Editing a minibinder against a DUF3887 protein

The starting design is an 89-residue minibinder that lays its first strand along a strand of its target, a DUF3887 domain-containing protein from Flavobacteriaceae, and rests its second helix on a neighbouring helical face. All structures and outcomes here are computed, and none has been confirmed by experiment.

Target sequence: MNKIRLTFLILITCFFSFGQTKNYSEKEILENQRKTTVKIIVALQKNNDESILQYFDNINNDIHKKLKSCVAEIEKFKNSTMFSDVIVFDEGYNIFRCRYSDKTRARFQIDLYFHTENPNSKVVQIKTKTDQILKKEYKERMNSTEIPPAPPKPDGK

Starting design: MSEDRPQLIVGIKENEDGSFDLAVGARNVSEDVDEDFKDRIKDLAEERADDPRPVKLAGGLSPVGRFSSLDAVEDFISEAMNKLEEVLE

Predicted complex (target, then binder):
Amino acid sequence: MNKIRLTFLILITCFFSFGQTKNYSEKEILENQRKTTVKIIVALQKNNDESILQYFDNINNDIHKKLKSCVAEIEKFKNSTMFSDVIVFDEGYNIFRCRYSDKTRARFQIDLYFHTENPNSKVVQIKTKTDQILKKEYKERMNSTEIPPAPPKPDGK
Amino acid sequence: MSEDRPQLIVGIKENEDGSFDLAVGARNVSEDVDEDFKDRIKDLAEERADDPRPVKLAGGLSPVGRFSSLDAVEDFISEAMNKLEEVLE
């Protein structure tokens, strides 16, 4: 097999592989990540942290400990808890933010990090904030004279 | 501007009998878009929820109703996102 023919075959193979590989739109990627987020959150609410290990990109002892901590925290909000799921986008990551709250007080926040363009819908990082931390951060923002960044102009002009 | 992008907000509560209460809302949208989205979600909930009776979840979200399975919840959330995108177009 000569050099030109091998190069041509490799290019054709790569081209056909790319042409057969489904291109995922931003919409499809976000949809898959949202579905994974819902499965994780529902499982944590059921105290079933083992069923969702498959959704994490790198399973290690820290992930196991974090998930058990999440189950323990969510239990504090179980029967009197209303919750809201807020999707936050950050540079390089899509962050699915899930907060547990009751109508008078405490919150618990779980941030699930996904790579922006990765269609496999695996969580690459999990971060949590307790009510104490969220209140401290809120007080620091409100005591700051820092002006929040201006919102983007509507209509793109 | 990723922080100011329109976002779907989802509230989910699993009930003792294994059913799910769902509410949805939109963040970072104009008032007109929000009203249109709420109307579309109301129509969608009547078509899809196993029990479209109002459920009370925090956060000012539009109630959807009760679903008997997680698969049905996931499907509704996907359709709700499609409705949000339609309203934004």

Binder V10 and Q7 hydrogen-bond to the backbone of target D85 and I87. Binder I12, F20 and L70 cover a hydrophobic patch formed by target V38, V42 and F83, while binder R5, E14 and E85 form salt bridges with target E26, K46 and K27, respectively. Each trial edits the binder and is compared with the template, the best design so far.

What does S78D do in the second helix? Result: predicted affinity falls. The serine only grazes target E31 and K35, and the variant cannot be placed reliably on the target. Repulsion from E31 is possible, as is aspartate's poor fit in helices.

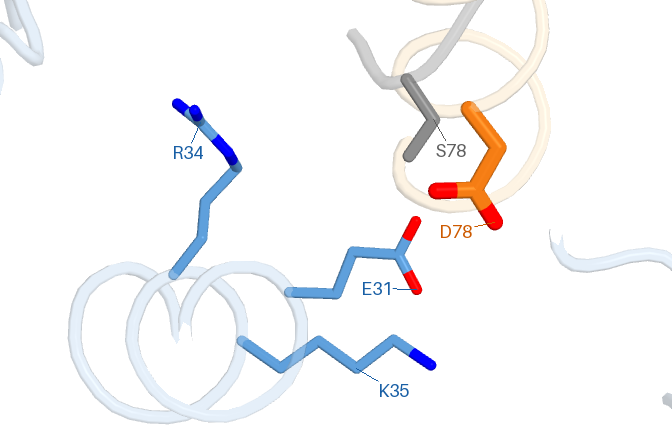
S78D beside target E31, R34 and K35, with the old side chain gray, the new one orange and target residues blue. Dashes in these pictures mark polar contacts in a single prediction; the text counts only contacts that most of the models share.

How do I9S in the first strand, A58S in a loop and E85D in the second helix fare together? Result: the design is predicted to bind far more tightly and becomes the template. Where isoleucine made little contact, S9 hydrogen-bonds to the backbone of target D85. Residue 58 eases off target M82, and binder D85 keeps the salt bridge to target K27. The pose shifts, adding a backbone bond from binder S2 to target F89 and bringing binder I12 against target V42. Better strand pairing is a plausible cause, though no edit can be credited individually.

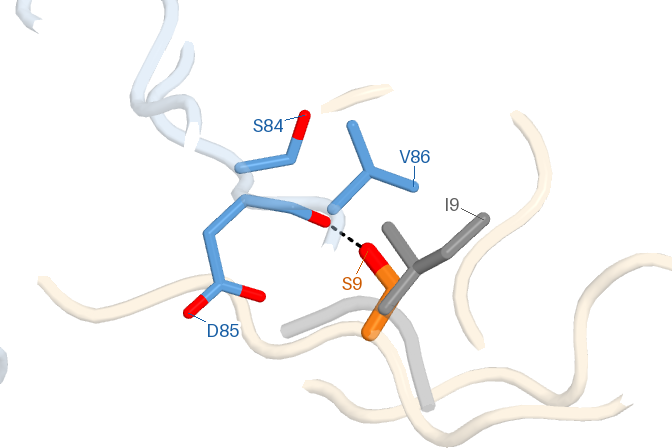
I9S with target S84, D85 and V86.

What about L8D in the first strand? Result: predicted affinity falls sharply. Residue 8 keeps its backbone bond to target R34 and adds a salt bridge to it, so the local contacts do not explain the drop. Aspartate suits strands poorly, and the binder's fold may need a hydrophobic residue here.

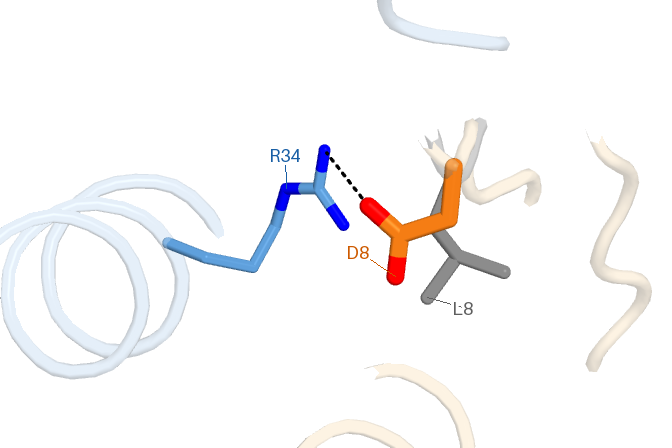
L8D with target R34.

And L8M at the same position? Result: predicted affinity is essentially unchanged, and the template stays. The backbone bond to target R34 persists, and methionine's similar bulk and hydrophobicity probably let it stand in for leucine. Binder I12 leaves target V42 at no evident cost.

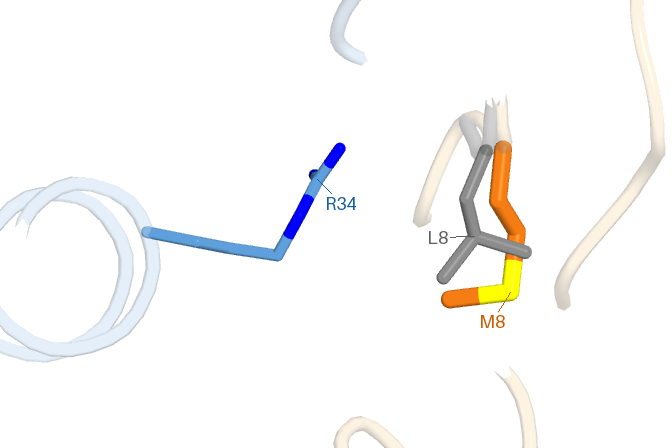
L8M with target R34.

What follows from L70V in the second helix? Result: this is expected to be a much weaker binder. Leucine brushes target V38, K39 and V42, whereas valine brushes just the valines. So small a contact change says little, but a shorter, beta-branched side chain may support the helix less well.

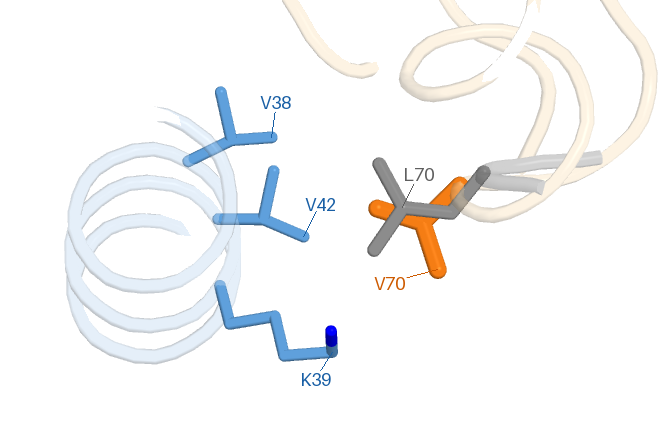
L70V with target V38, K39 and V42.

How does the binder respond to S9E and R27L in its strands, plus G59M in a loop? Result: the set is predicted to weaken binding greatly. E9 leans on target V86 but gives up serine's bond to the backbone of target D85, and binder V10 loses a bond there too. L27 meets target V86 as arginine did, and M59 newly skims target S101. Disturbed strand pairing may be responsible.

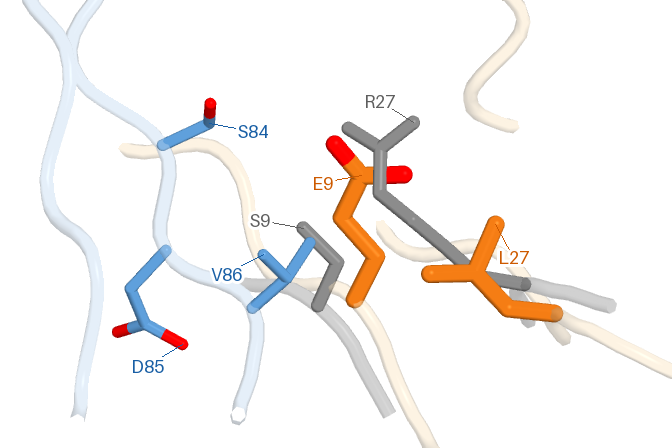
S9E and R27L with target S84, D85 and V86.

What happens with R5Q in the opening loop and I12V and E14L in the first strand? Result: predicted affinity drops steeply, and the variant has no dependable pose. In the template, R5 pairs with target E26 and lies against F89, I12 contacts target V42 and F83, and E14 pairs with target K46. The edits remove charge and hydrophobic bulk at once, so this trial cannot separate their effects.

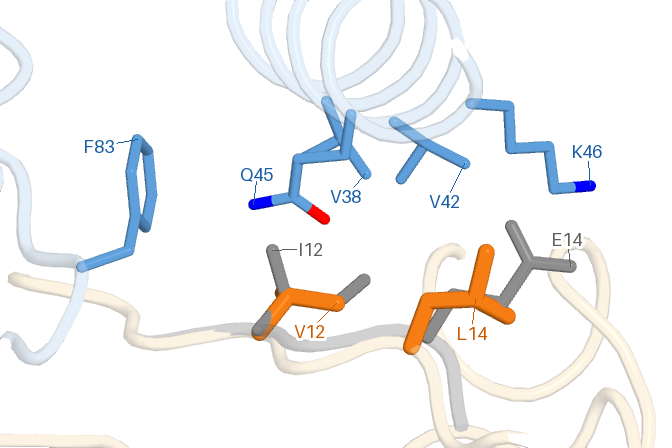
I12V and E14L with target V38, V42, Q45, K46 and F83.

What does L70E do in the second helix? Result: it is expected to reduce affinity substantially. Glutamate presses on target V42 more than leucine did, and binder E74 loses contact with target K35. A charge against a hydrophobic patch is probably costly. Since valine also fares poorly, both size and hydrophobicity seem to matter.

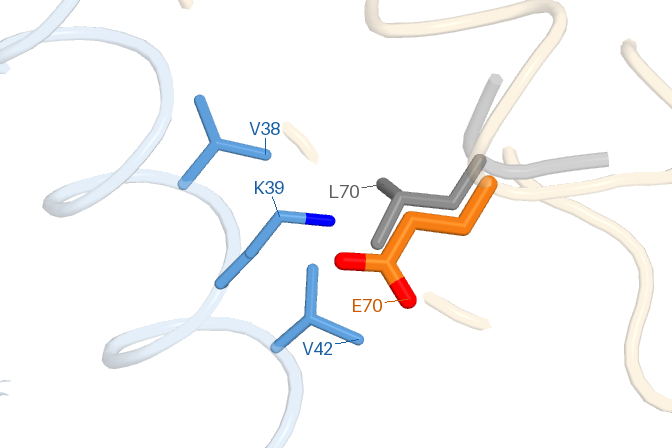
L70E with target V38, K39 and V42.

How about R5V in the opening loop with Q7N and K13R in the first strand? Result: the variant is predicted to bind far more weakly, and its placement is uncertain. Valine cannot reproduce R5's salt bridge to target E26, and asparagine may be too short for Q7's bond to the backbone of target I87. K13 only skirts target Q45. This failure shares the loss of R5 with the R5Q set, which is suggestive but not proof.

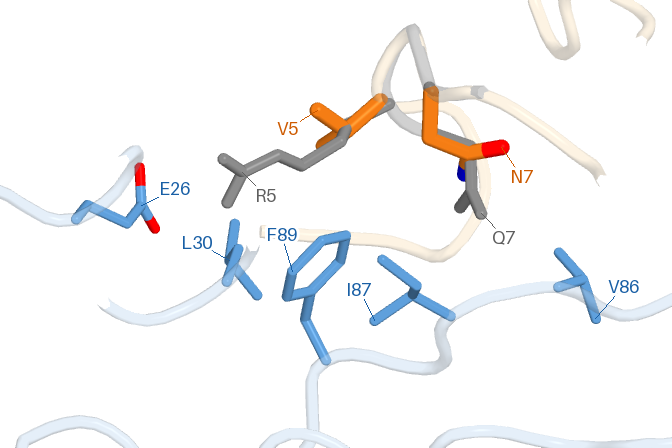
Q7N and R5V, laid onto the template's pose, with target E26, L30, V86, I87 and F89.

What comes of S2F and E3I in the opening loop, joined by S9E? Result: predicted affinity falls a long way. F2 rests on target V88 and D90, but the backbone bond to target F89 is gone. I3 forfeits glutamate's salt bridge to target R97, and E9 again lacks the bond to target D85. The new hydrophobic contact apparently cannot offset the lost polar ones.

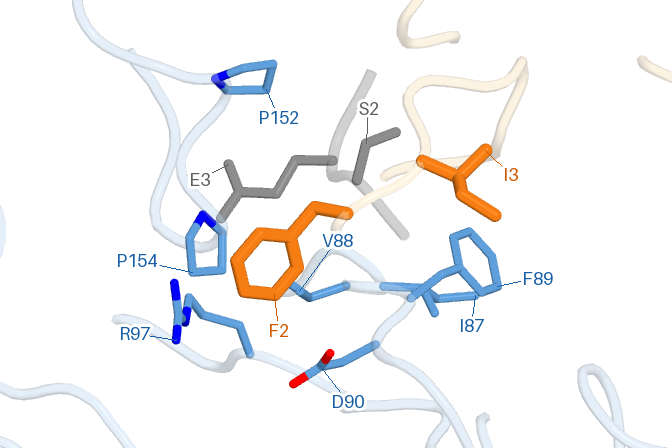
S2F and E3I with target I87, V88, F89, D90 and R97.

What is the effect of E74R in the second helix? Result: it is predicted to weaken binding considerably. Both side chains lie against target K35, but glutamate's salt bridge with target K39 gives way to a close approach of positive charges. Repulsion from this lysine-rich face is the likely reason.

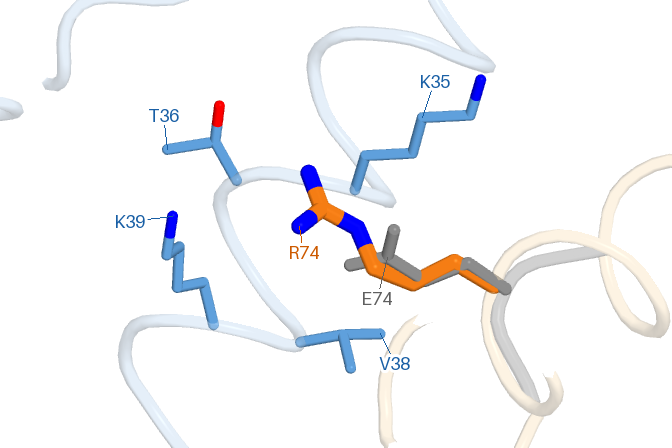
E74R with target K35, V38 and K39.

How do M1F and S58L in the loops combine with S9H in the first strand? Result: a far weaker binder is expected. F1 meets target D90 as methionine did, and L58 shifts from light contact with target M82 to T81 and F83. H9 hydrogen-bonds to target D85, but the pose moves, and binder S2 and V10 lose their backbone pairing with target F89 and D85. The bulkier residues may be prying the strands apart.

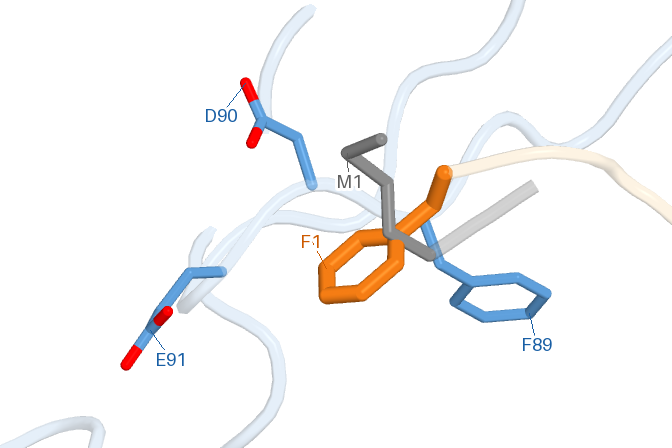
M1F with target F89, D90 and E91.

What about V10H and I12F in the first strand, with S78E in the second helix? Result: predicted affinity falls heavily. H10 hydrogen-bonds to target R34 but lacks valine's backbone bonds to target D85. F12 spreads over target V38, V42 and M82 as binder F20 leaves V42. E78 pairs with target K35 but sits near the like-charged E31, and binder E74 loses both target lysines. The new contacts seem to displace more useful ones.

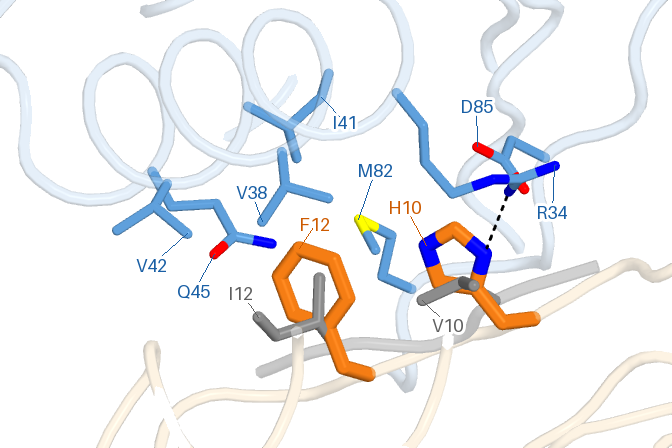
I12F and V10H with target R34, V38, V42, M82 and D85.

What does E14L do alone in the first strand? Result: it is expected to enhance affinity, and it joins the template. Leucine gives up the salt bridge to target K46 but lies against both Q45 and K46. Covering their carbon-rich stems may be worth more than an exposed charge pair. Binder I12 trades target V42 and F83 for V38. The earlier failure that included E14L now points toward R5Q, I12V or both.

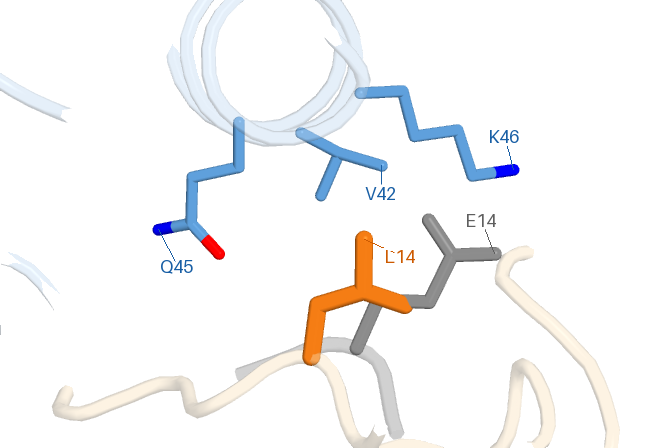
E14L with target V42, Q45 and K46.

How do M1H at the N-terminus, I12G in the first strand and S78Y in the second helix fare? Result: the design is predicted to bind much more weakly. Residue 1 loses its hold on target F89 and D90, G12 has no side chain to cover target V38, and Y78 settles against target E31. The pose shifts, breaking the bond from binder S2 to target F89 and the salt bridge from binder E74 to target K39. Glycine may also loosen the strand.

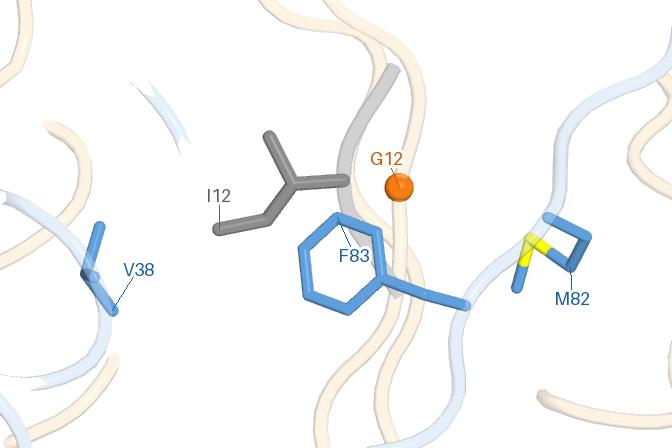
I12G with target V38, M82 and F83.

What happens with E3K in the opening loop? Result: predicted affinity holds about level, and the template is kept. Lysine makes no lasting contact, giving up target V88 and the salt bridge to R97, and binder S2 loses its backbone bond to target F89. These contacts appear dispensable, which makes S9E a stronger suspect in the earlier set with S2F and E3I.

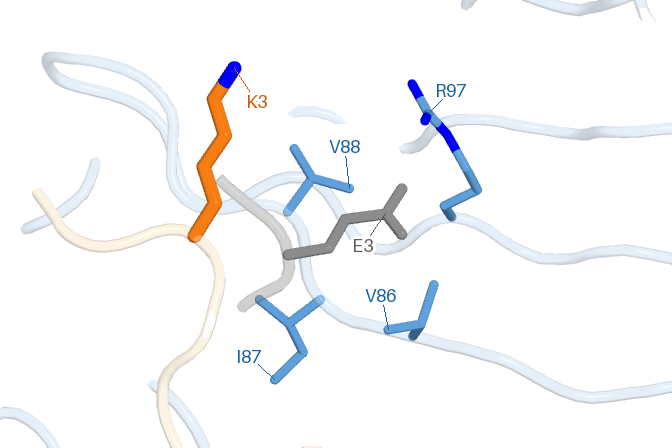
E3K with target V86, I87, V88 and R97.

What do V10P and I12L in the first strand do alongside L70I in the second helix? Result: they are expected to reduce affinity. P10 stays against target R34 and keeps some pairing with target D85, but proline has no backbone NH to donate, which may account for the bond it loses. L12 exchanges contact with target V38 for a backbone bond to F83, while I70 moves from target K39 to V38 and V42.

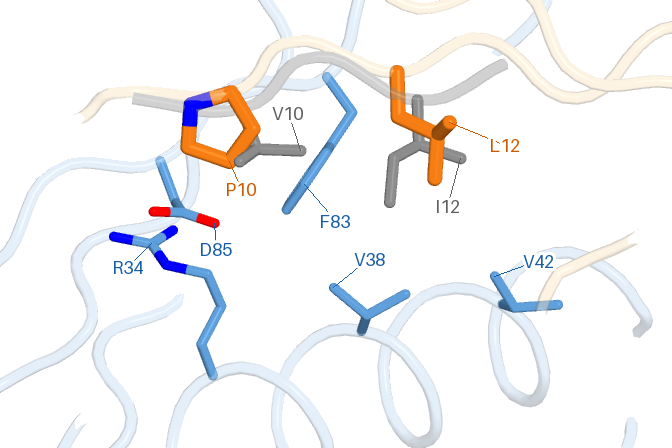
V10P and I12L with target R34, V38, V42, F83 and D85.

How do L14R and F20V in the strands fare with K56R in a loop? Result: predicted affinity falls markedly. R14 loses target Q45 and brings a positive charge close to target K46, while V20 no longer reaches target V42. Residue 56 only glances off target M82 either way. Repulsion and lost hydrophobic cover are both plausible causes.

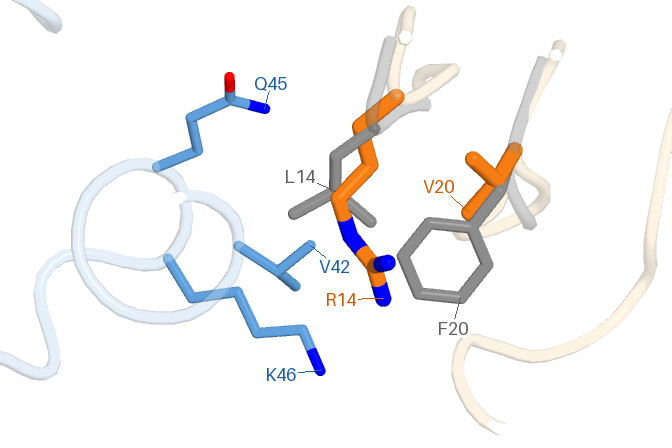
L14R and F20V with target V42, Q45 and K46.

The best design overall carries I9S, E14L, A58S and E85D. It has a confidently modelled interface and is predicted to bind far more tightly than the start.

Final design: MSEDRPQLSVGIKLNEDGSFDLAVGARNVSEDVDEDFKDRIKDLAEERADDPRPVKLSGGLSPVGRFSSLDAVEDFISEAMNKLDEVLE

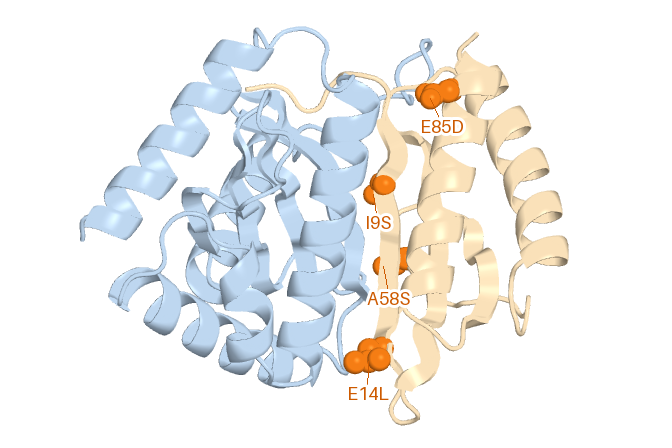
The final complex, with the target pale blue, the binder pale orange and side chains that differ from the start shown as orange spheres.

Against this target, the predictions favor a binder strand that pairs closely with the stretch from target D85 to F89, using Q7, a small hydrogen-bonding residue at 9 and valine at 10. They also favor hydrophobic cover around target V38, V42, Q45 and K46, supplied by binder I12, L14, F20 and L70, with leucine or methionine at binder position 8. Opposite charges complete the interface: binder E74 faces target K39, binder D85 faces target K27, and binder R5 faces target E26. The charge at binder position 3 seems to matter little.

In the binder, the predictions argue against aspartate at 8 or 78, valine or glutamate at 70, and arginine at 74. Less certainly, because these edits came in groups, they disfavor replacing R5, enlarging residue 9, shrinking residue 12 or 20, and putting a positive charge at 14. An added salt bridge is no guarantee of higher predicted affinity, and the pattern favors keeping the strands paired and the hydrophobic patch covered.